Student: The target is a DUF551 domain-containing protein from Enterobacterales: MSWISVDDELPKVTRSFELFIINSDKGIGVAYYSPHDGFKNVHINGSVQHSHHDITHWMQLPHPPASK

The starting antibody Fv, numbered sequentially along each chain, is: VH: QVQLQQSGPELVRPGASVKMSCKASGYTFGDLTMHWVKQRPGQALEWIGMIIAIVGSATLNQKFRGKATLNVDKSSNTAYMQLSSLTSEDSAVYYCARLIDPDDYWGQGTTLTVSS VL: DIQMTQSPASLSASVGETVTITCRASENIRDHLTWYQQKQGKSPQLLVYNADKLAEGVPSRFSGSGSGTQFSLKINSLQPEDFGGYFCQHYDPESNTFGGGTKLEVK

Here is the predicted structure of the unmutated complex.
């Protein structure tokens, strides 16, 4: 499991909005993604962010440990 | 099958606070976001906000900033909402919901009555 | 914030009739619109997601249409169980807005 650069590939989604782990200029967090809107609703250090962020990389959320 | 079980009805005085719960069970893979919605009698629904359980971080509708506080307890799979400084305007049914296309799930609602 | 204007607020119809309910968004929301049914005293039940996709278990007499700012819910050949409340929702991870609702009553 490794970071994917936004310059190499953008996330693929199976629903309107999907949550991803993101790396940004302000830290690691989560954000929703859609093809039309891009990344939005960025949460870093447990807080929603209201300002612009330069998101550089993303990865899929892991399945919960109890999955299977 | 996902089920959302909300806490029972509340009768409180103006100026008090109340904390209500929403316990999820039967969960499968997907987004662990919980939404909260207010509905006064005969009125439209209002979105209060949502909380992303894996990071414990909430997004609130601006109208409810300072009124509502959202939390989760991941170990018990339970979301909580606290409402503060209660007035008669807060009397309503409150729903928790998972709003995830193509599926969504709603709790049965918690009735809050604020009476003097 | 995006505003949702739903019409009509109330509607009387007979079993077997076809009715249409509309929602208008204050700005382009693409297909991010959901339709719900809500019986009195009950939690909402999903009918249509992504503007025109019928939720599982919902009868085919229900259909949604529209994109951008204009959306419709159509109920063909009304059944007795179809009377109740209906509302639209614009869904978005940063904000959600509900339409004012439509009360569908038997004539």
């Amino acid at each position: 499991m490794s970071w994917i650069s936004v310059d190499d590939e953008l996330p693929k989604v199976t629903r309107s909005f999907e949550l991803f782990i993101i790396n940004s200029d302000k830290g690691i967090g989560v954000a929703y993604y859609s093809p039309h809107d891009g990344f939005k609703n960025v949460h870093i250090n447990g807080s929603v962010q209201h300002s612009h962020h330069d998101i550089t990389h993303w990865m899929q959320l892991p399945h919960p440990p109890a999955s299977k | 099958q996902v089920q959302l079980q909300q806490s029972g009805p509340e009768l409180v005085r103006p100026g008090a606070s109340v904390k209500m719960s929403c316990k999820a069970s039967g969960y499968t893979f997907g987004d662990l976001t919980m939404h909260w919605v207010k509905q006064r009698p005969g009125q439209a629904l209002e979105w209060i906000g949502m909380i992303i359980a894996i990071v414990g971080s909430a997004t609130l509708n601006q109208k409810f900033r300072g009124k509502a506080t959202l939390n989760v307890d991941k170990s018990s799979n339970t979301a909580y909402m606290q409402l503060s400084s209660l007035t008669s305007e807060d009397s309503a049914v409150y729903y928790c919901a998972r709003l995830i296309d193509p599926d969504d799930y709603w709790g049965q609602g918690t009735t809050l009555t604020v009476s003097s | 914030d995006i505003q949702m204007t739903q019409s009509p607020a109330s509607l009387s119809a007979s079993v077997g009739e076809t009715v249409t309910i509309t929602c208008r968004a204050s700005e382009n929301i693409r297909d991010h619109l959901t339709w719900y049914q809500q019986k009195q005293g009950k939690s909402p039940q999903l009918l249509v997601y992504n503007a025109d996709k019928l939720a599982e278990g919902v009868p085919s007499r229900f259909s949604g249409s529209g994109s951008g700012t204009q959306f419709s819910l159509k109920i063909n050949s009304l059944q007795p169980e179809d009377f109740g409340g209906y509302f639209c929702q614009h869904y978005d991870p940063e904000s959600n807005t509900f339409g004012g609702g439509t009360k569908l009553e038997v004539k």

Where does it sit?

Tutor: The heavy chain meets target Leu19, Val30, Tyr32, His43 and the loops at Gly46–Val48 and Leu61–Pro64. The light chain meets target Phe17, His36, Asp37 and Lys40, and both reach Ser16 and Asn41, with target Arg15 beside CDR-H3. Every structure and binding verdict here comes from computation rather than experiment.

Student: In the first trial, does heavy-chain Ile100Leu lower binding?

Tutor: No, predicted binding holds steady. Both isomers rest against target Arg15 in CDR-H3, so branching seems unimportant. The starting design remains the baseline.

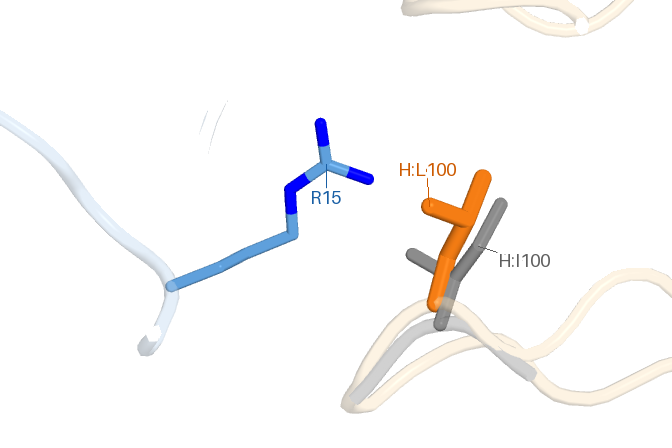
Heavy-chain Ile100Leu beside target Arg15, with the old side chain gray, the new one orange and target residues blue. The close-ups each come from a single predicted structure, whose polar contacts are dashed; only those that persist from model to model count as bonds in the text.

Student: Is heavy-chain Thr33Ser likely to gain or lose affinity?

Tutor: A gain is predicted, making this the baseline. In CDR-H1, threonine's hydrogen bond to target Tyr32 gives way to a glancing contact, while heavy-chain Met50 and Ile52 settle against that ring. Removing a methyl may give them room.

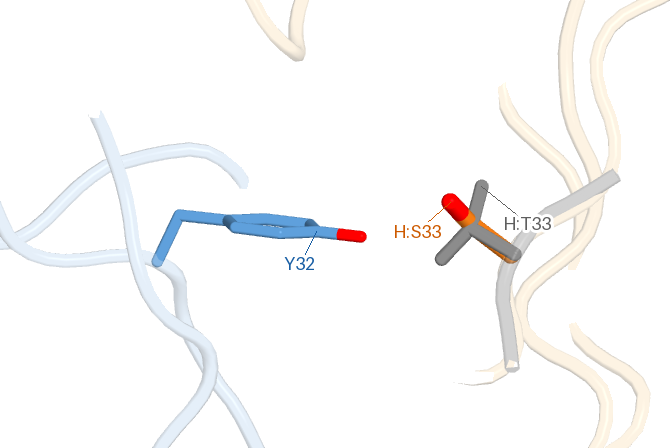
Heavy-chain Thr33Ser beside target Tyr32.

Student: Keep or cut light-chain Tyr91Asp?

Tutor: Cut; predicted binding is far worse. The CDR-L3 tyrosine lies against target Phe17, which aspartate only grazes. A charge beside that nonpolar ring is probably costly.

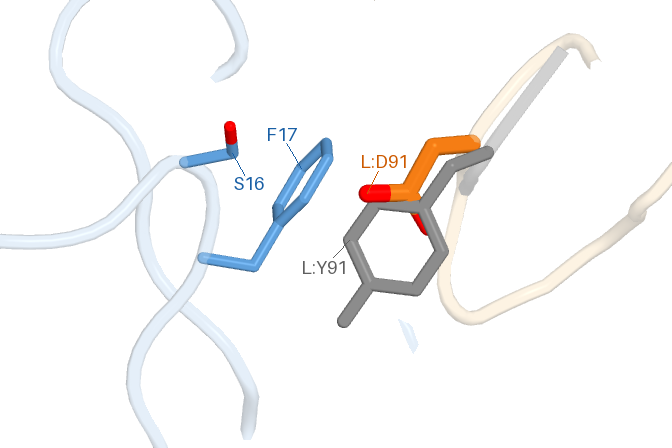
Light-chain Tyr91Asp beside target Ser16 and Phe17.

Student: Do heavy-chain Tyr27Phe, Phe29Tyr and Ser57Glu enhance affinity?

Tutor: No, it is greatly diminished in the model. Position 27 makes no lasting contact either way, and 29 loosens from target His63 and Pro64. In CDR-H2, glutamate loses serine's hydrogen bonds to target His43 and the Gly46–Val48 backbone. That is the likeliest cause, though it isn't isolated.

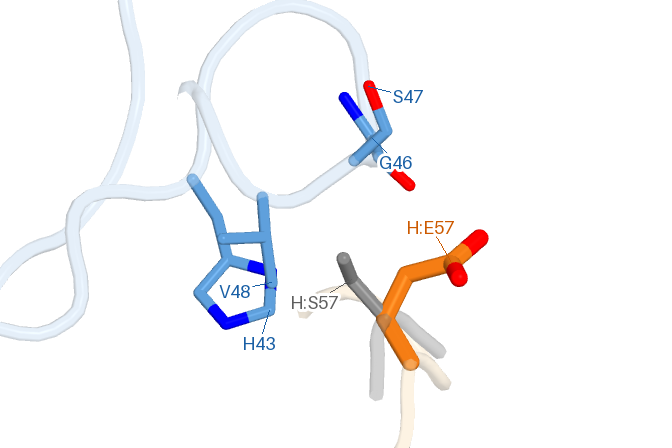
Heavy-chain Ser57Glu beside target His43 and Gly46–Val48.

Student: Any penalty from heavy-chain Phe29Tyr and Met50Ser with light-chain Pro93Leu?

Tutor: Yes, a large predicted one. Tyrosine retains target His63 and Pro64, but serine gives up methionine's contact with target Tyr32. Leucine loses target Lys40 and, lacking proline's rigidity, may loosen CDR-L3. Any could contribute.

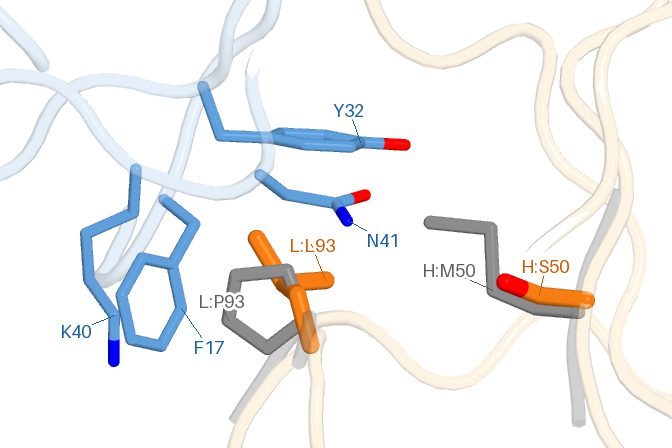
Light-chain Pro93Leu and heavy-chain Met50Ser near target Phe17, Tyr32, Lys40 and Asn41.

Student: Does binding drop with heavy-chain Ile100Leu plus light-chain Arg30Tyr and Tyr91Leu?

Tutor: No, it is predicted to climb, and all three join the baseline. In CDR-L1, tyrosine stays against target His36 but forfeits arginine's hydrogen bond there and its salt bridge to target Asp37. Light-chain His32 now meets His36 too. The leucines only brush target Arg15, Ser16 and Phe17, so the contacts don't readily explain the gain.

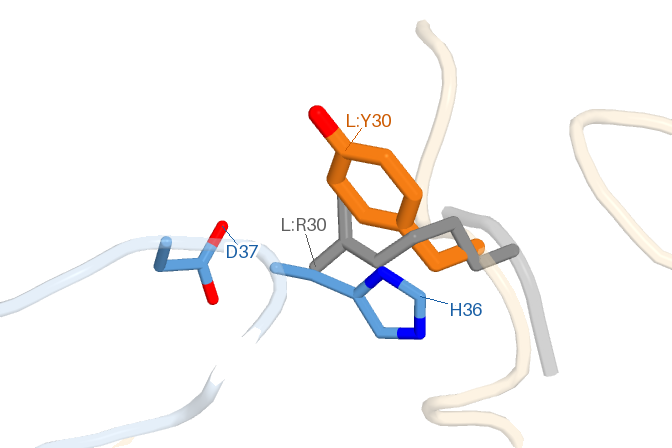
Light-chain Arg30Tyr beside target His36 and Asp37.

Student: Should heavy-chain Ile52Lys gain or lose affinity?

Tutor: A heavy loss is expected, and the model cannot place the antibody reliably. This CDR-H2 isoleucine nestles among target Leu19, Tyr32 and His43, where burying a charge would presumably be expensive.

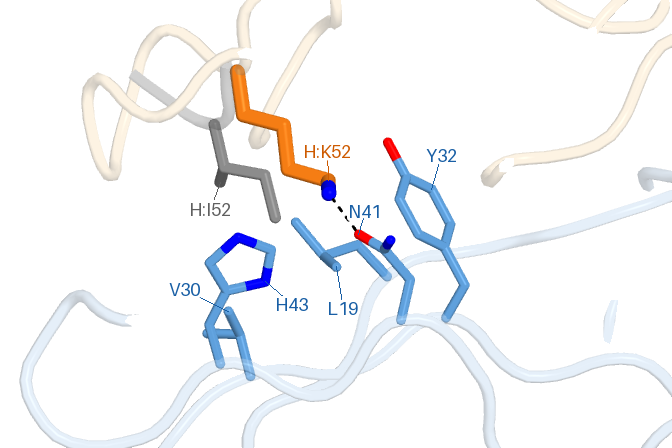
Heavy-chain Ile52Lys near target Leu19, Val30, Tyr32, Asn41 and His43.

Student: What's your call on light-chain Asp92Pro?

Tutor: Cut; modelled binding worsens sharply. Aspartate pairs with target Lys40, despite the like charge of target Asp37 nearby. Proline loses that salt bridge and may distort CDR-L3; even heavy-chain Ser57 loses some hydrogen bonds.

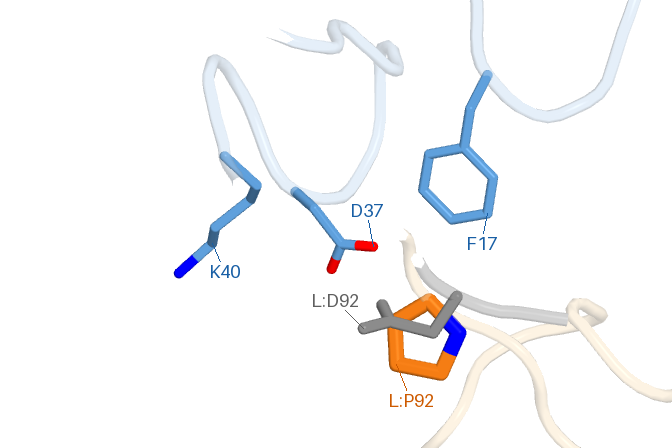
Light-chain Asp92Pro near target Phe17, Asp37 and Lys40.

Student: Do heavy-chain Gly30Pro and light-chain Glu94Asp and Asn96Tyr improve on the baseline?

Tutor: Yes, predicted affinity is enhanced, and all three carry forward. Two positions without lasting contacts acquire them: proline against target Leu61 and His63, tyrosine against target Phe17. The shorter acid keeps the salt bridge to target Lys40 and hydrogen-bonds to target Asn41 itself instead of its backbone. Covering more nonpolar surface plausibly helps, but credit can't be divided.

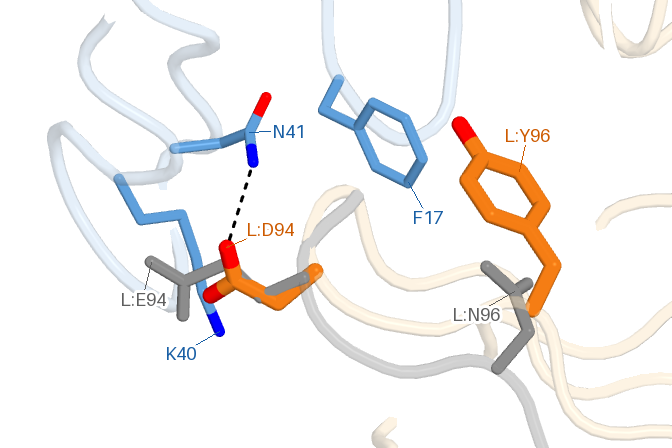
Light-chain Glu94Asp and Asn96Tyr beside target Phe17, Lys40 and Asn41.

Student: Is there a cost to heavy-chain Ser33Arg and Pro102Glu with light-chain Tyr30Lys?

Tutor: Yes, a steep one is predicted. Arginine reaches target Phe17 and Tyr32, but heavy-chain Asp31 loses its hold on that tyrosine, perhaps through crowding. Position 102 stays marginal near target Arg15. Lysine trades packing on target His36 for a bond to its backbone and a salt bridge to target Asp37, without rescuing the combination.

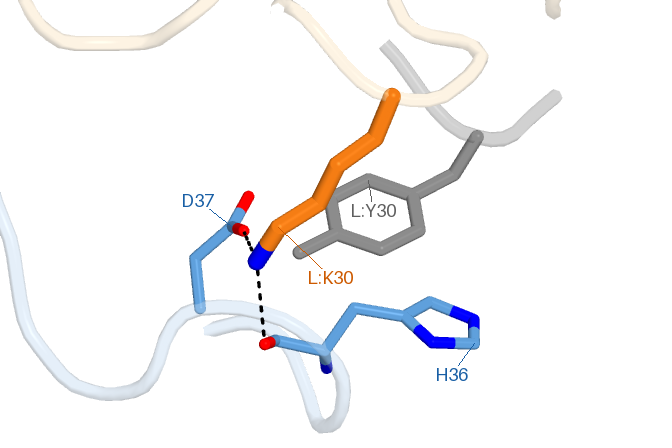
Light-chain Tyr30Lys beside target His36 and Asp37.

Student: Does binding fall with light-chain His32Ser?

Tutor: Yes, it drops in the prediction. Histidine touches target Ser16 and His36 from CDR-L1, and serine seems too short for either.

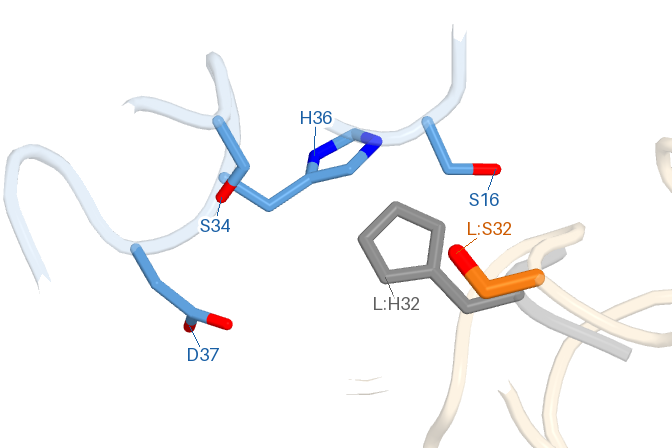
Light-chain His32Ser near target Ser16, Ser34, His36 and Asp37.

Student: Gain or loss for heavy-chain Thr59Trp with light-chain His32Pro and Asp92Leu?

Tutor: A large predicted loss, with no trustworthy binding orientation. The original residues hydrogen-bond to target Asn41 and His43, touch target Ser16 and His36, and pair with target Lys40, respectively. Disturbing all three sites may be too much.

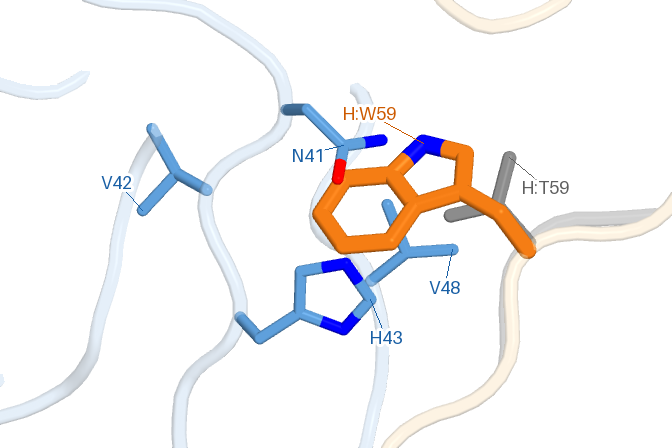
Heavy-chain Thr59Trp, laid onto the baseline's pose, near target Asn41–His43 and Val48.

Student: Would you keep heavy-chain Ser57Phe, Ala58Tyr and Leu100Ser?

Tutor: No; computed binding is much worse. Phenylalanine leans on target His43, Gly46 and Ser47 but cannot supply serine's hydrogen bonds. Tyrosine finds no lasting partner, and position 100 swaps packing on target Arg15 for a polar contact. Heavy-chain Ile52 also leaves target Leu19 and His43, suggesting the added bulk displaces CDR-H2.

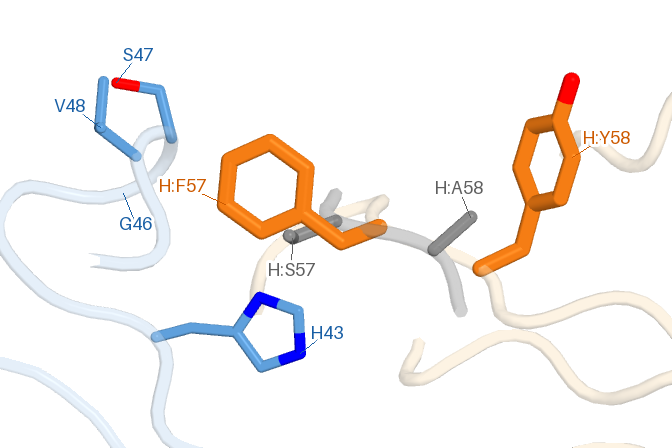
Heavy-chain Ser57Phe and Ala58Tyr near target His43 and Gly46–Val48.

Student: Is affinity enhanced by heavy-chain Gly56Pro and Ser57Gly with light-chain Asp92Trp?

Tutor: No, it is predicted to be far lower. Proline meets target Gly46, but glycine loses all of serine's contacts. Tryptophan spreads over target Phe17, Ser34 and Asp37 while abandoning Lys40. The new packing apparently can't repay the lost polar bonds.

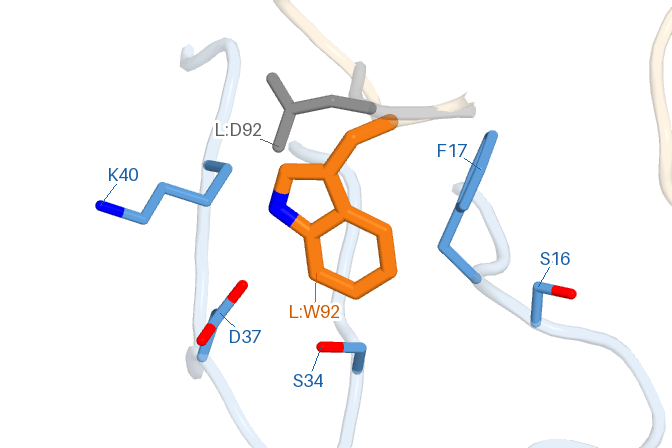
Light-chain Asp92Trp near target Ser16, Phe17, Ser34, Asp37 and Lys40.

Student: Any penalty for light-chain Tyr30Thr?

Tutor: Yes, the model shows one. Threonine loses tyrosine's contact with target His36, and light-chain His32 slips from target Ser16. The ring may help seat CDR-L1.

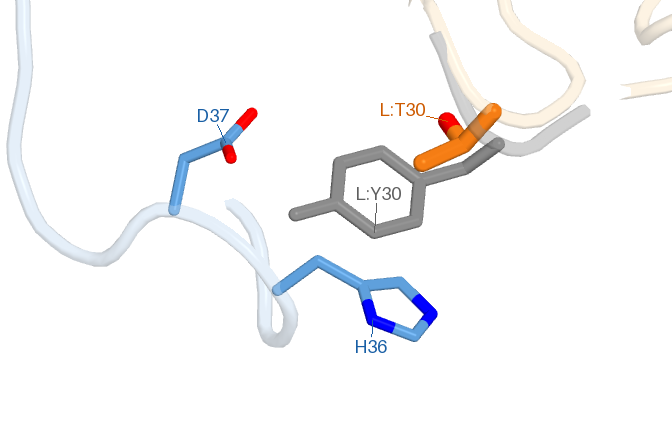
Light-chain Tyr30Thr near target His36 and Asp37.

Student: Does heavy-chain Asp101Gln weaken binding?

Tutor: No, predicted binding is about level, so the baseline stays. The hydrogen bond to target Ser16 disappears, while the backbone bond to target Arg15 survives. The acid looks dispensable at this CDR-H3 position.

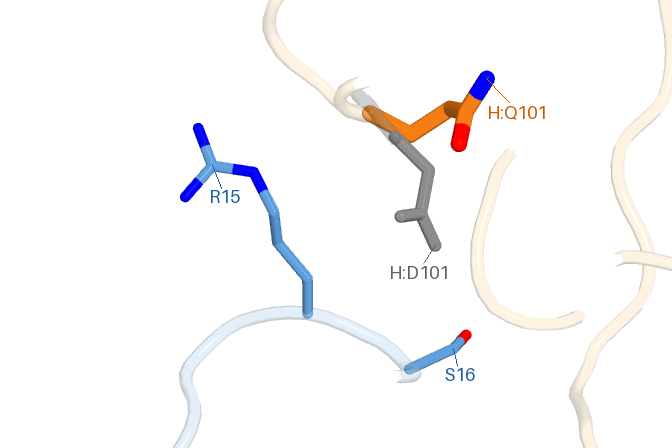
Heavy-chain Asp101Gln beside target Arg15 and Ser16.

Student: How about heavy-chain Thr59Asn with light-chain Tyr30Val and His32Tyr: gain or loss?

Tutor: A predicted loss. Asparagine keeps the hydrogen bond to target Asn41 and touches target Val48, but loses the bond to target His43. Valine still meets target His36, and the new tyrosine adds target Ser34 to histidine's contacts. With so much retained, the cause is unclear.

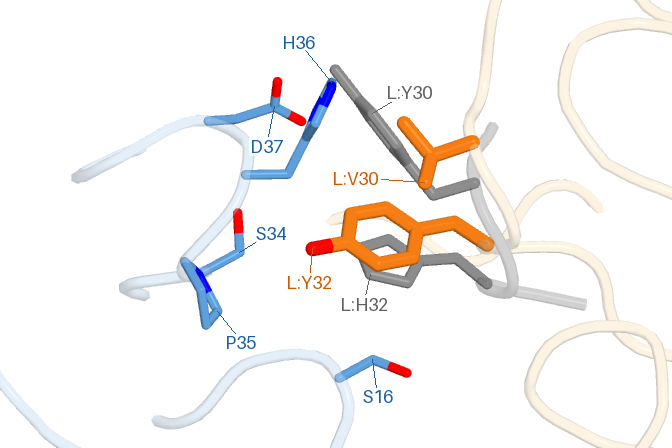
Light-chain His32Tyr and Tyr30Val near target Ser16 and Ser34–Asp37.

Student: And your call on heavy-chain Phe29Leu and Ser57Val with light-chain Tyr30Lys?

Tutor: Cut; binding is predicted to worsen. Leucine sits closer to target Arg15, and lysine exchanges target His36 for a salt bridge to Asp37. Valine touches target His43 and Gly46 without hydrogen bonding, and heavy-chain Thr59 loses its bonds too. The missing hydroxyl is again a suspect.

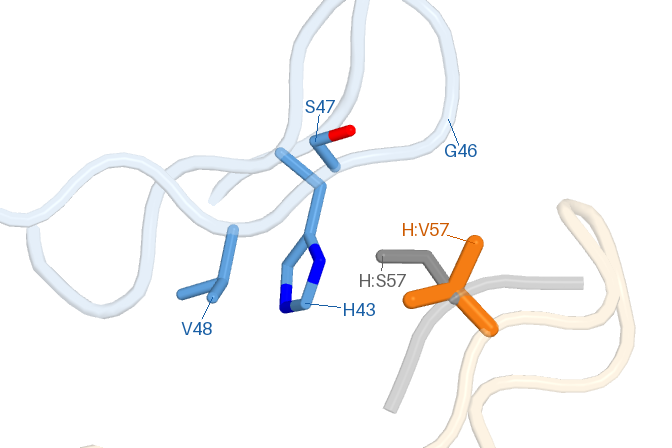
Heavy-chain Ser57Val beside target His43 and Gly46–Val48.

Student: Which design comes out best?

Tutor: The ninth trial's, predicted to bind far better than the start, with a confidently modelled interface. It carries heavy-chain Gly30Pro, Thr33Ser and Ile100Leu, and light-chain Arg30Tyr, Tyr91Leu, Glu94Asp and Asn96Tyr: VH: QVQLQQSGPELVRPGASVKMSCKASGYTFPDLSMHWVKQRPGQALEWIGMIIAIVGSATLNQKFRGKATLNVDKSSNTAYMQLSSLTSEDSAVYYCARLLDPDDYWGQGTTLTVSS VL: DIQMTQSPASLSASVGETVTITCRASENIYDHLTWYQQKQGKSPQLLVYNADKLAEGVPSRFSGSGSGTQFSLKINSLQPEDFGGYFCQHLDPDSYTFGGGTKLEVK

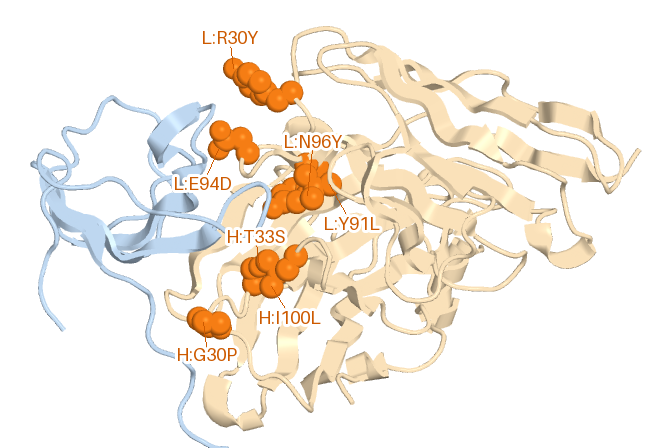
The final complex, with target pale blue, binder pale orange and side chains that differ from the start as orange spheres.

Student: So what does this target want?

Tutor: In the heavy chain, the predictions favor hydrophobic Ile52 against target Leu19, Val30 and His43, a small residue at 33 near target Tyr32, and Pro30 by target Leu61. They favor the hydroxyls of Ser57 and Thr59 along the target's Asn41–Val48 stretch, although those positions change only in combinations. Positions 100 and 101 tolerate conservative replacements.

In the light chain, they favor rings at 30 and 32 against target His36, Leu91, Pro93 and Tyr96 around target Phe17, and acids at 92 and 94 for target Lys40. They argue against charge at heavy-chain 52 or light-chain 91, small polar residues at light-chain 30 or 32, and trading the hydrogen bonds of heavy-chain Ser57 or the salt bridge of light-chain Asp92 for bulk.